Client: The target is mouse WD repeat-containing protein 54 (Wdr54): MFRRERSIPLRSSAAALSNNLSVLQLPARDLTHFGVVHGPSAQLLSAAPEGVPLAQRQLHVKEGAGVSPPLITQVHWCVLPFRVLLVLTSHRGIQMYESDGSVMVYWHALDSGDASSVQAMFARGIAASVHFICVGTCSGRVLVFDIPAKGPNIVLSEELAGHQTPITDIATERAQGQDGVADMVTADDSGVLCVWRSGPEFTLLTRIPGFGVPCPSVQLWQGIVAAGYGNGQVRLYDASTGALHVQISAHARTISALDLAPEVGKLLSAAEDTFVHIWKLNRNPESGSIEVEHCHGECISDTQVCGARFCDPLGSSFAVTGYDLAEILRFGTV
The starting nanobody is: EVQLLESGGGEVQPGGSLRLSCAASGFTFSSYEISWYRQAPGKQREWVSTIRSGGYTNYAESVKGRFTISRDNAKNTLYLQMSSLRAEDTAVYYCARYSDYWSLEMDHWGQGTLVTVKP

The two are predicted to dock like this:
Amino acid sequence: MFRRERSIPLRSSAAALSNNLSVLQLPARDLTHFGVVHGPSAQLLSAAPEGVPLAQRQLHVKEGAGVSPPLITQVHWCVLPFRVLLVLTSHRGIQMYESDGSVMVYWHALDSGDASSVQAMFARGIAASVHFICVGTCSGRVLVFDIPAKGPNIVLSEELAGHQTPITDIATERAQGQDGVADMVTADDSGVLCVWRSGPEFTLLTRIPGFGVPCPSVQLWQGIVAAGYGNGQVRLYDASTGALHVQISAHARTISALDLAPEVGKLLSAAEDTFVHIWKLNRNPESGSIEVEHCHGECISDTQVCGARFCDPLGSSFAVTGYDLAEILRFGTV
Amino acid sequence: EVQLLESGGGEVQPGGSLRLSCAASGFTFSSYEISWYRQAPGKQREWVSTIRSGGYTNYAESVKGRFTISRDNAKNTLYLQMSSLRAEDTAVYYCARYSDYWSLEMDHWGQGTLVTVKP
């Protein structure tokens, strides 16, 4: 049973963007870092269970010579085996920072500046896969950056071609994986999903066709692809075969966030219909079938949910951002 | 120069109690979050307890209810009161400091003090 806890004030409201909440969980410090986007700025907050922010910082979209608007699409903490980087995507490109947001260590420009063409460039979709950071683009290409254990020698090592419409979200396997290998799912505005395996070159394992509806948010856990769609459906696919096992009419409007509590197999879905739902995922050990159970529903009064994330690996608390809401809402058990 | 010096370790019977101290110097102790960590032979260092500058405390599940962290800002000293000690509590205990709320790792460590709980 979840109950509303003390909210965290924002300097400005959350923008109406899917996946507009990122967290970095620090259980040993009993702290959570939050990232929220509004226009050209991302707010970073470090807060304890008592809800009062202990530290704040703002990041801004990089100044540049291009014509693209100064709009951020996403901020995300990428946890790698040897370091943690904070990644910001925008219409101008990709900015990578030390985990505290204090120092930019890498910049990748997307804006070509060609005056004879319409510039609709942007990056969107961020995930860490082993020592790589993968970032989606509006063309459907996924950029793969090779991240060194120390220093700024970050290299664009690969571009993945599997999508023909803008990338919406990228997620890597949330279960504890084998050393040096991680699976990753990418999603696009047409609802196409691709499952990749990391390596010297990323390998396409599975392509799941769309059905005419965007897929704004995706998660991968124990070989289960969880996809949230523009029509409010949650679908669960077997990552290795692409087979659809479960289709849930979970929400009345576009799903704007999915998250997973990997130690307990709980999936969170949140949507523009103002609801957050929590589901328990399992595989039947005999048949291998993916099964789902509804655990909790929460109505977020008078706001379209833009982002939602668990604040701990056990799914004992979660946080929510809403369109034009100047606070992060928090919910916890007991 | 930042220094953290642990003391109070020793041998104790199961069910016994010990109080560890960590003397701090070279920084404004009252402004910093300070933690206890421990490392048993052949194992990784594990978090035990934390106290923030404002007095908020937290504990690892394995020690909750048995250990109490406290600080005396006037004496620049961190304490760990350990009770109901078990064999698995045998370890070298370290105090350590975070530089700020954003940090993912400690910037200064003490040399450690050994606690041995006899089987």

Consultant: Every structure, gain, loss and unchanged result here is a computational estimate rather than a measurement.

Client: Numbering sequentially along each chain, what happens with Y to H at position 56 and R to A at position 97 of the binder?

Consultant: This mutant underperforms in silico, so the starting design remains the parent. In CDR2, Y56 hydrogen-bonds to target D30 and rests against it, whereas H56 only touches target E50. Binder W47 also loses target A28, and binder R52 loses target L31. Position 97, in CDR3, has no stable target contact either way, but it may support the loop, so neither edit can be blamed alone.

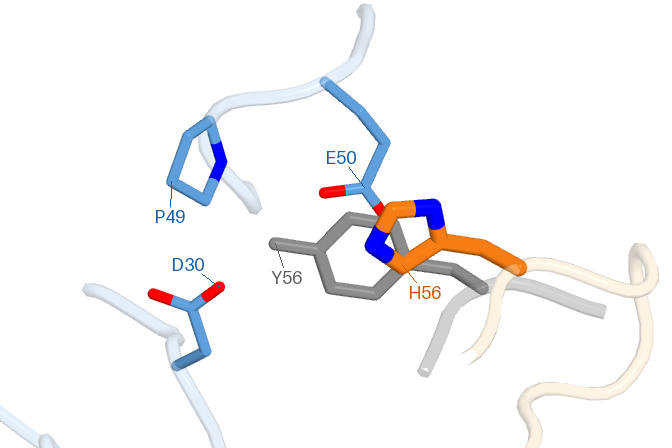
Y to H at position 56, with the old side chain gray, the new one orange, and target D30, P49 and E50 blue. Only one of the repeated predictions is pictured each time, with dashes for its possible hydrogen bonds; a bond that most other predictions lack is treated as absent in the text.

Client: What about Y to N at position 32?

Consultant: The prediction is essentially unchanged, and the parent stays. Neither side chain at this CDR1 position engages the target consistently. Binder W47 again loses target A28, which suggests that this contact is dispensable.

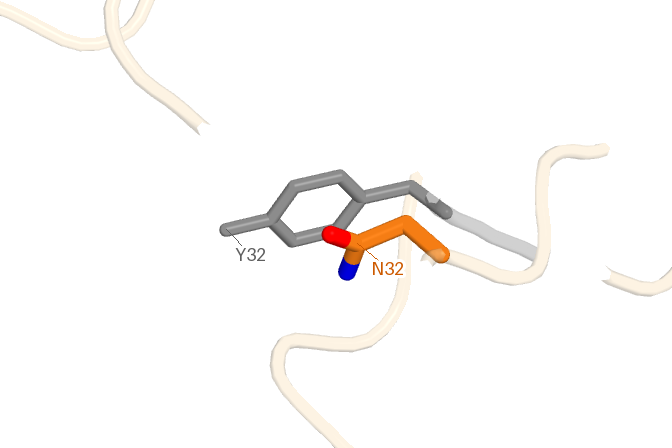
Y to N at position 32, with no target residue near enough to show.

Client: And G to R at position 54, with Y to H at position 56?

Consultant: The mutant comes out level with the parent, and neither edit is kept. Position 54, in CDR2, finds no lasting partner before or after. H56 retains the hydrogen bond to target D30 without tyrosine's packing, while binder N58 gains a hydrogen bond to the backbone of target P27. The loss and gain may offset each other.

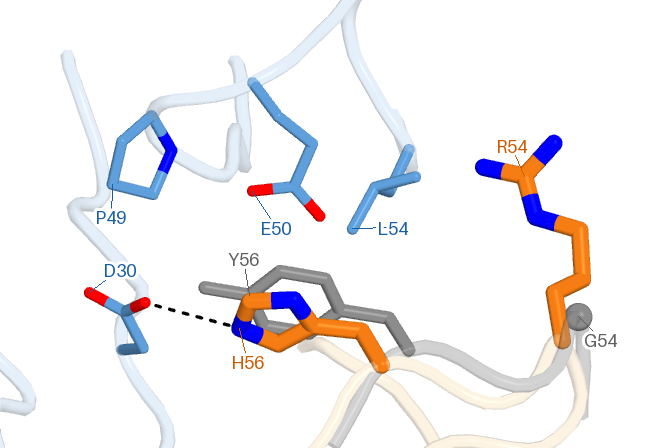
Y to H at position 56 and G to R at position 54, with target D30, P49, E50 and L54.

Client: How do I to M at position 34 and S to A at position 103 fare?

Consultant: The modelled interface improves, and this mutant becomes the parent. The contacts don't explain why. Position 34, in CDR1, makes no stable target contact with either side chain. Position 103, in CDR3, hydrogen-bonds to target R29 through its backbone, which alanine does just as serine does. This pairing cannot tell us which edit helps.

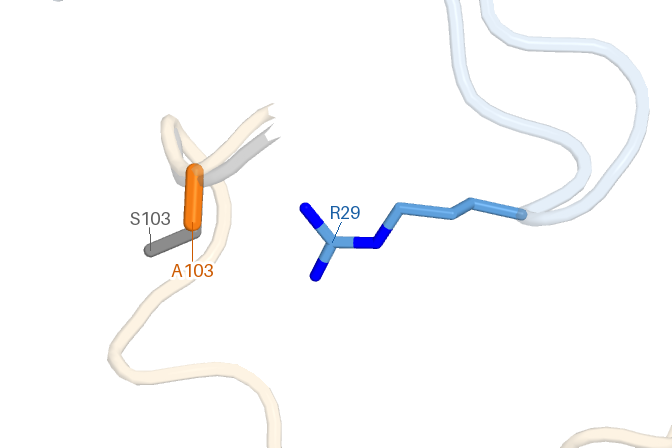
S to A at position 103, with target R29.

Client: What does T to H at position 50 do?

Consultant: It makes little difference in silico and is not retained. In CDR2, T50 only grazes target A28, while the larger histidine lies against target R29. Binder L104 picks up target L24, but binder Y56 loses target P49, so the contacts seem to shift without a net benefit.

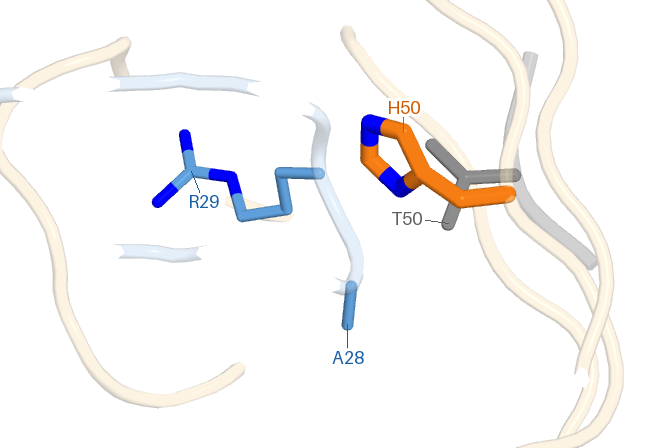
T to H at position 50, with target A28 and R29.

Client: Suppose we combine M to I at position 34, Y to R at position 56 and A to S at position 103?

Consultant: That mutant is expected to be a weaker binder, so the parent stands. Y56 hydrogen-bonds to target D30 and lies against D30, P49 and E50. R56 keeps the P49 contact and forms salt bridges with both acids, which looks chemically attractive. However, the other edits undo the earlier favorable pair, though their own contacts are unchanged, and binder Y101 loses target A55. The decline cannot be pinned on arginine.

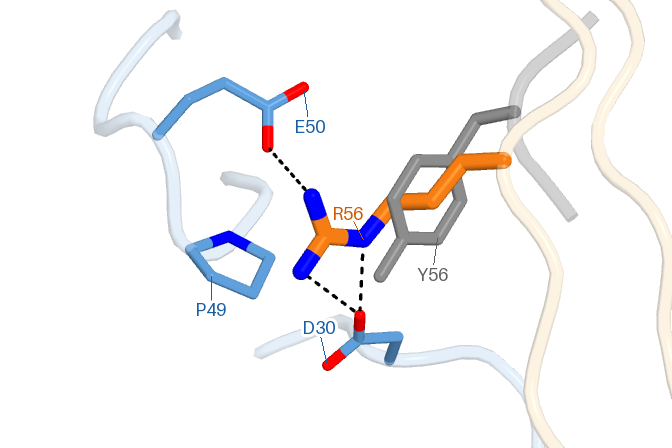
Y to R at position 56, with target D30, P49 and E50.

Client: What about T to H at position 50 with H to V at position 108?

Consultant: The modelled interface holds steady, and neither edit carries forward. H50 again exchanges a glancing contact with target A28 for packing against R29, while position 108, in CDR3, has no lasting partner either way. Binder R52 and L104 gain target L54 and L24 respectively, perhaps balancing the contacts lost by binder Y56 with target P49 and binder Y101 with target A55.

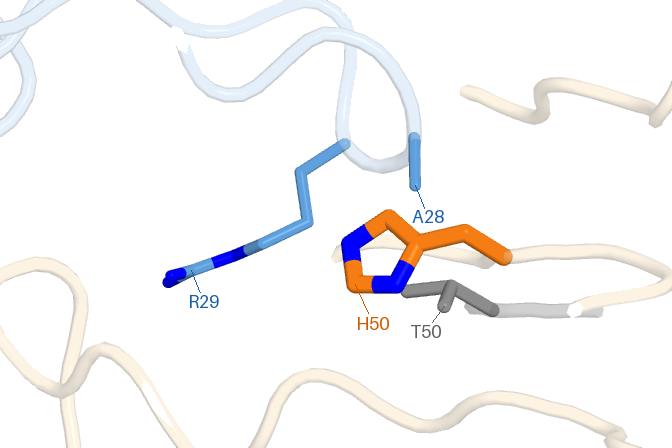
T to H at position 50, beside target A28 and R29.

Client: And T to H at position 50 with A to S at position 103?

Consultant: It ties with the parent in the prediction, so both edits are set aside. H50 meets target R29 as before, and S103 preserves the backbone hydrogen bond to it. Since H50 alone is also neutral, serine and alanine look interchangeable here. That hints that M34 matters more in the earlier gain, though only indirectly.

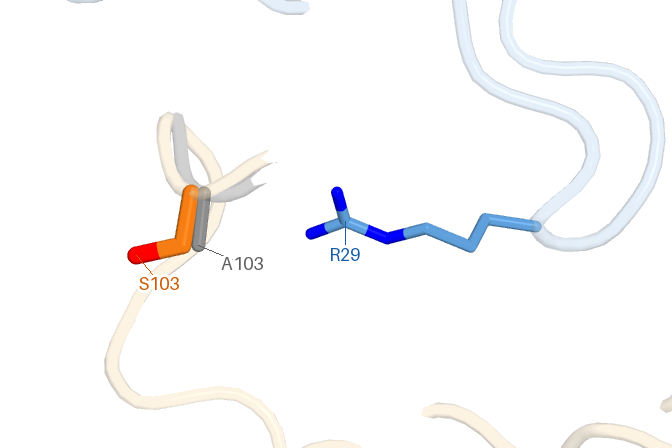
A to S at position 103, with target R29.

Client: What comes of M to L at position 106?

Consultant: This mutant outperforms the parent in silico and replaces it. Neither residue at this CDR3 position contacts the target consistently, so the effect is probably indirect. Binder T50 gains a hydrogen bond to the backbone of target A28, and binder L104 reaches target L24, although binder Y56 loses target P49. The branched, less flexible leucine may help settle the loop.

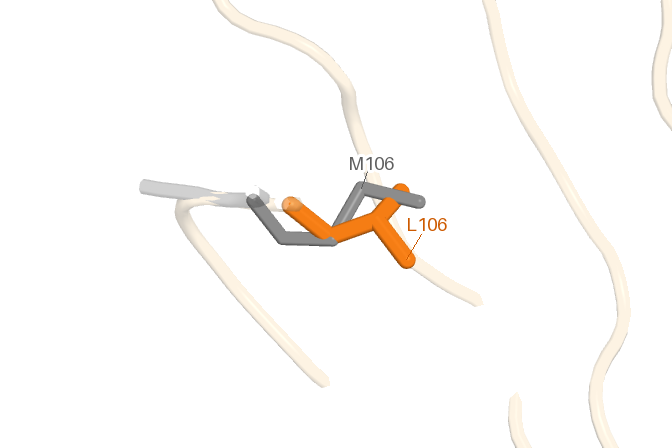
M to L at position 106, with no target residue near enough to show.

Client: On this parent, how does T to H at position 50 do?

Consultant: Predicted binding is about the same, so T50 stays. Histidine trades threonine's hydrogen bond to the backbone of target A28 for packing against R29. Binder Y56 leaves target D30 and hydrogen-bonds to E50 instead, and binder R52 loses target L31. The ring seems to fit without adding anything overall.

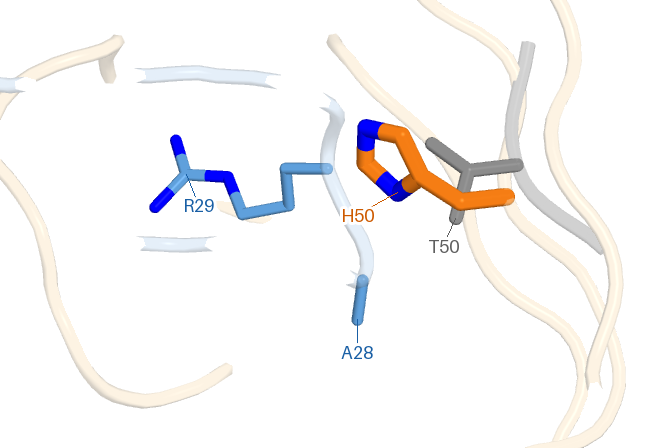
T to H at position 50, shown with target A28 and R29.

Client: And H to V at position 108 alone?

Consultant: It comes out neither ahead nor behind in the prediction and is not kept. Position 108 still has no stable target contact. Binder R52 gains target L54, but binder D100 now sits near the target's own D100, and repulsion between these acids could cancel the benefit.

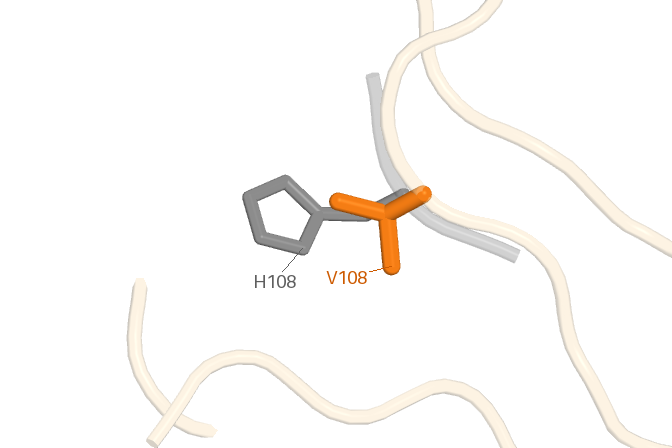
H to V at position 108, with no target residue near enough to show.

Client: What about Y to K at position 56 with N to R at position 58?

Consultant: The mutant matches the parent in silico, and the parent is retained. K56 forms a salt bridge with target E50 but gives up D30. Also in CDR2, N58 hydrogen-bonds to the backbone of target P27 and A28; R58 shifts those bonds to A28 and R29 and lies along R29 and D30.

Elsewhere, the backbone of binder Y101 gains a bond to target S46. Against that, binder W47 and T50 lose their interactions with target A28, binder L104 loses target L24, and the two D100 residues draw close. The added positive charge brings no evident net advantage.

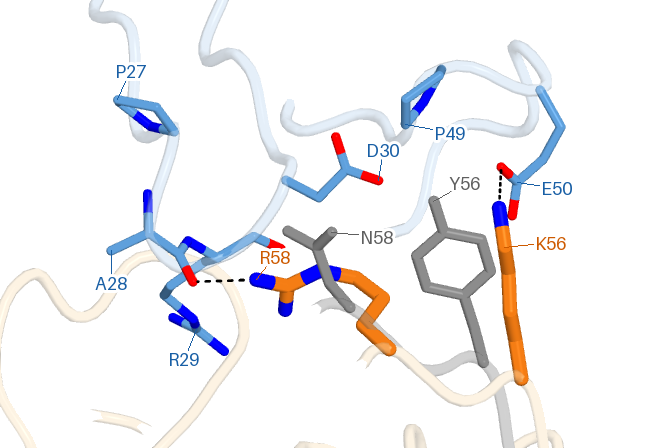
N to R at position 58 and Y to K at position 56, with target P27, A28, R29, D30, P49 and E50.

Client: What does Y to H at position 56 do by itself?

Consultant: It comes out ahead in the prediction, giving a new parent. Tyrosine touches target D30 and E50 but hydrogen-bonds only to D30. Histidine touches and bonds to both, although binder R52 loses target L31. Its compact ring, with two nitrogens, plausibly suits bridging these acids. The earlier H56 mutants lack this bridge and differ in both parent and accompanying edits, so the benefit appears to depend on context.

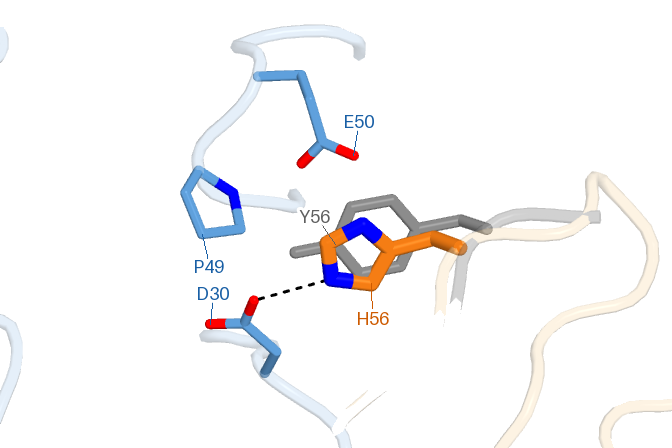
Y to H at position 56, with target D30, P49 and E50.

Client: And R to L at position 52?

Consultant: The modelled interface deteriorates, so R52 stays. This CDR2 arginine hydrogen-bonds to the backbone of target R29 and D30. Leucine's side chain cannot do that and merely brushes target R29, L31, A48 and L54. Binder D100 also loses its backbone bond to target R29, and binder Y101 loses target A55. New contacts, from binder H56 to target P49 and binder Y101 to target L31, apparently fail to compensate.

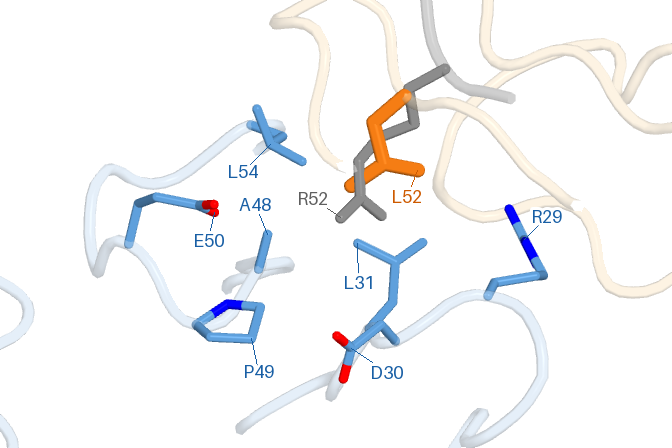
R to L at position 52, with target R29, D30, L31, A48, P49, E50 and L54.

Client: Which design is best overall?

Consultant: It carries I to M at position 34, Y to H at position 56, S to A at position 103 and M to L at position 106. It far outperforms the starting design in silico, and its interface is predicted with confidence.

Its sequence is: EVQLLESGGGEVQPGGSLRLSCAASGFTFSSYEMSWYRQAPGKQREWVSTIRSGGHTNYAESVKGRFTISRDNAKNTLYLQMSSLRAEDTAVYYCARYSDYWALELDHWGQGTLVTVKP

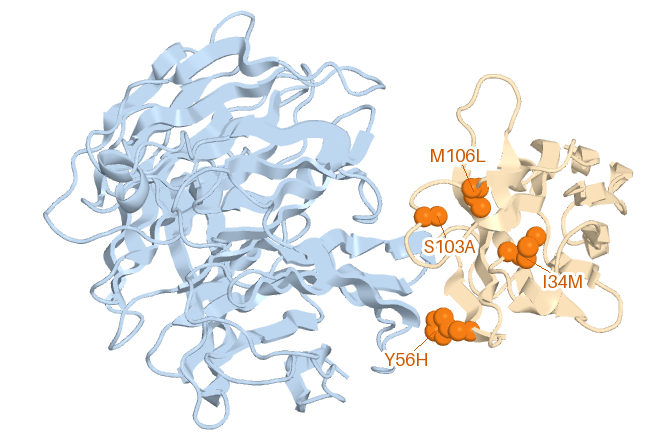
The whole final complex, with the target pale blue, the binder pale orange and side chains that differ from the start as orange spheres.

Client: What does this target want from a binder?

Consultant: The predictions favor a polar network around target R29 and D30. Target R29 takes a salt bridge from binder E33, aromatic packing from Y98, and backbone hydrogen bonds from binder positions 100, 101 and 103. In CDR2, hydrogen-bond donors are favored: R52 and N58 for the target backbone, and H56 where it can bridge target D30 and E50.

Large aromatic and hydrophobic side chains supply the packing. Binder W102 contacts target H33, L44 to S46, A55 to R57 and D100. Binder Y101 covers target L54 and A55, and binder L104 meets target L24, L26, V84 and S99. These positions, like 33 and 98, are never edited, so their importance is inferred from contacts alone.

Away from direct contact, the predictions favor binder L106, and M34 paired with A103. They argue against replacing R52 with a nonpolar residue such as leucine, and no mutant that adds arginine or lysine to CDR2 comes out ahead, even with new salt bridges.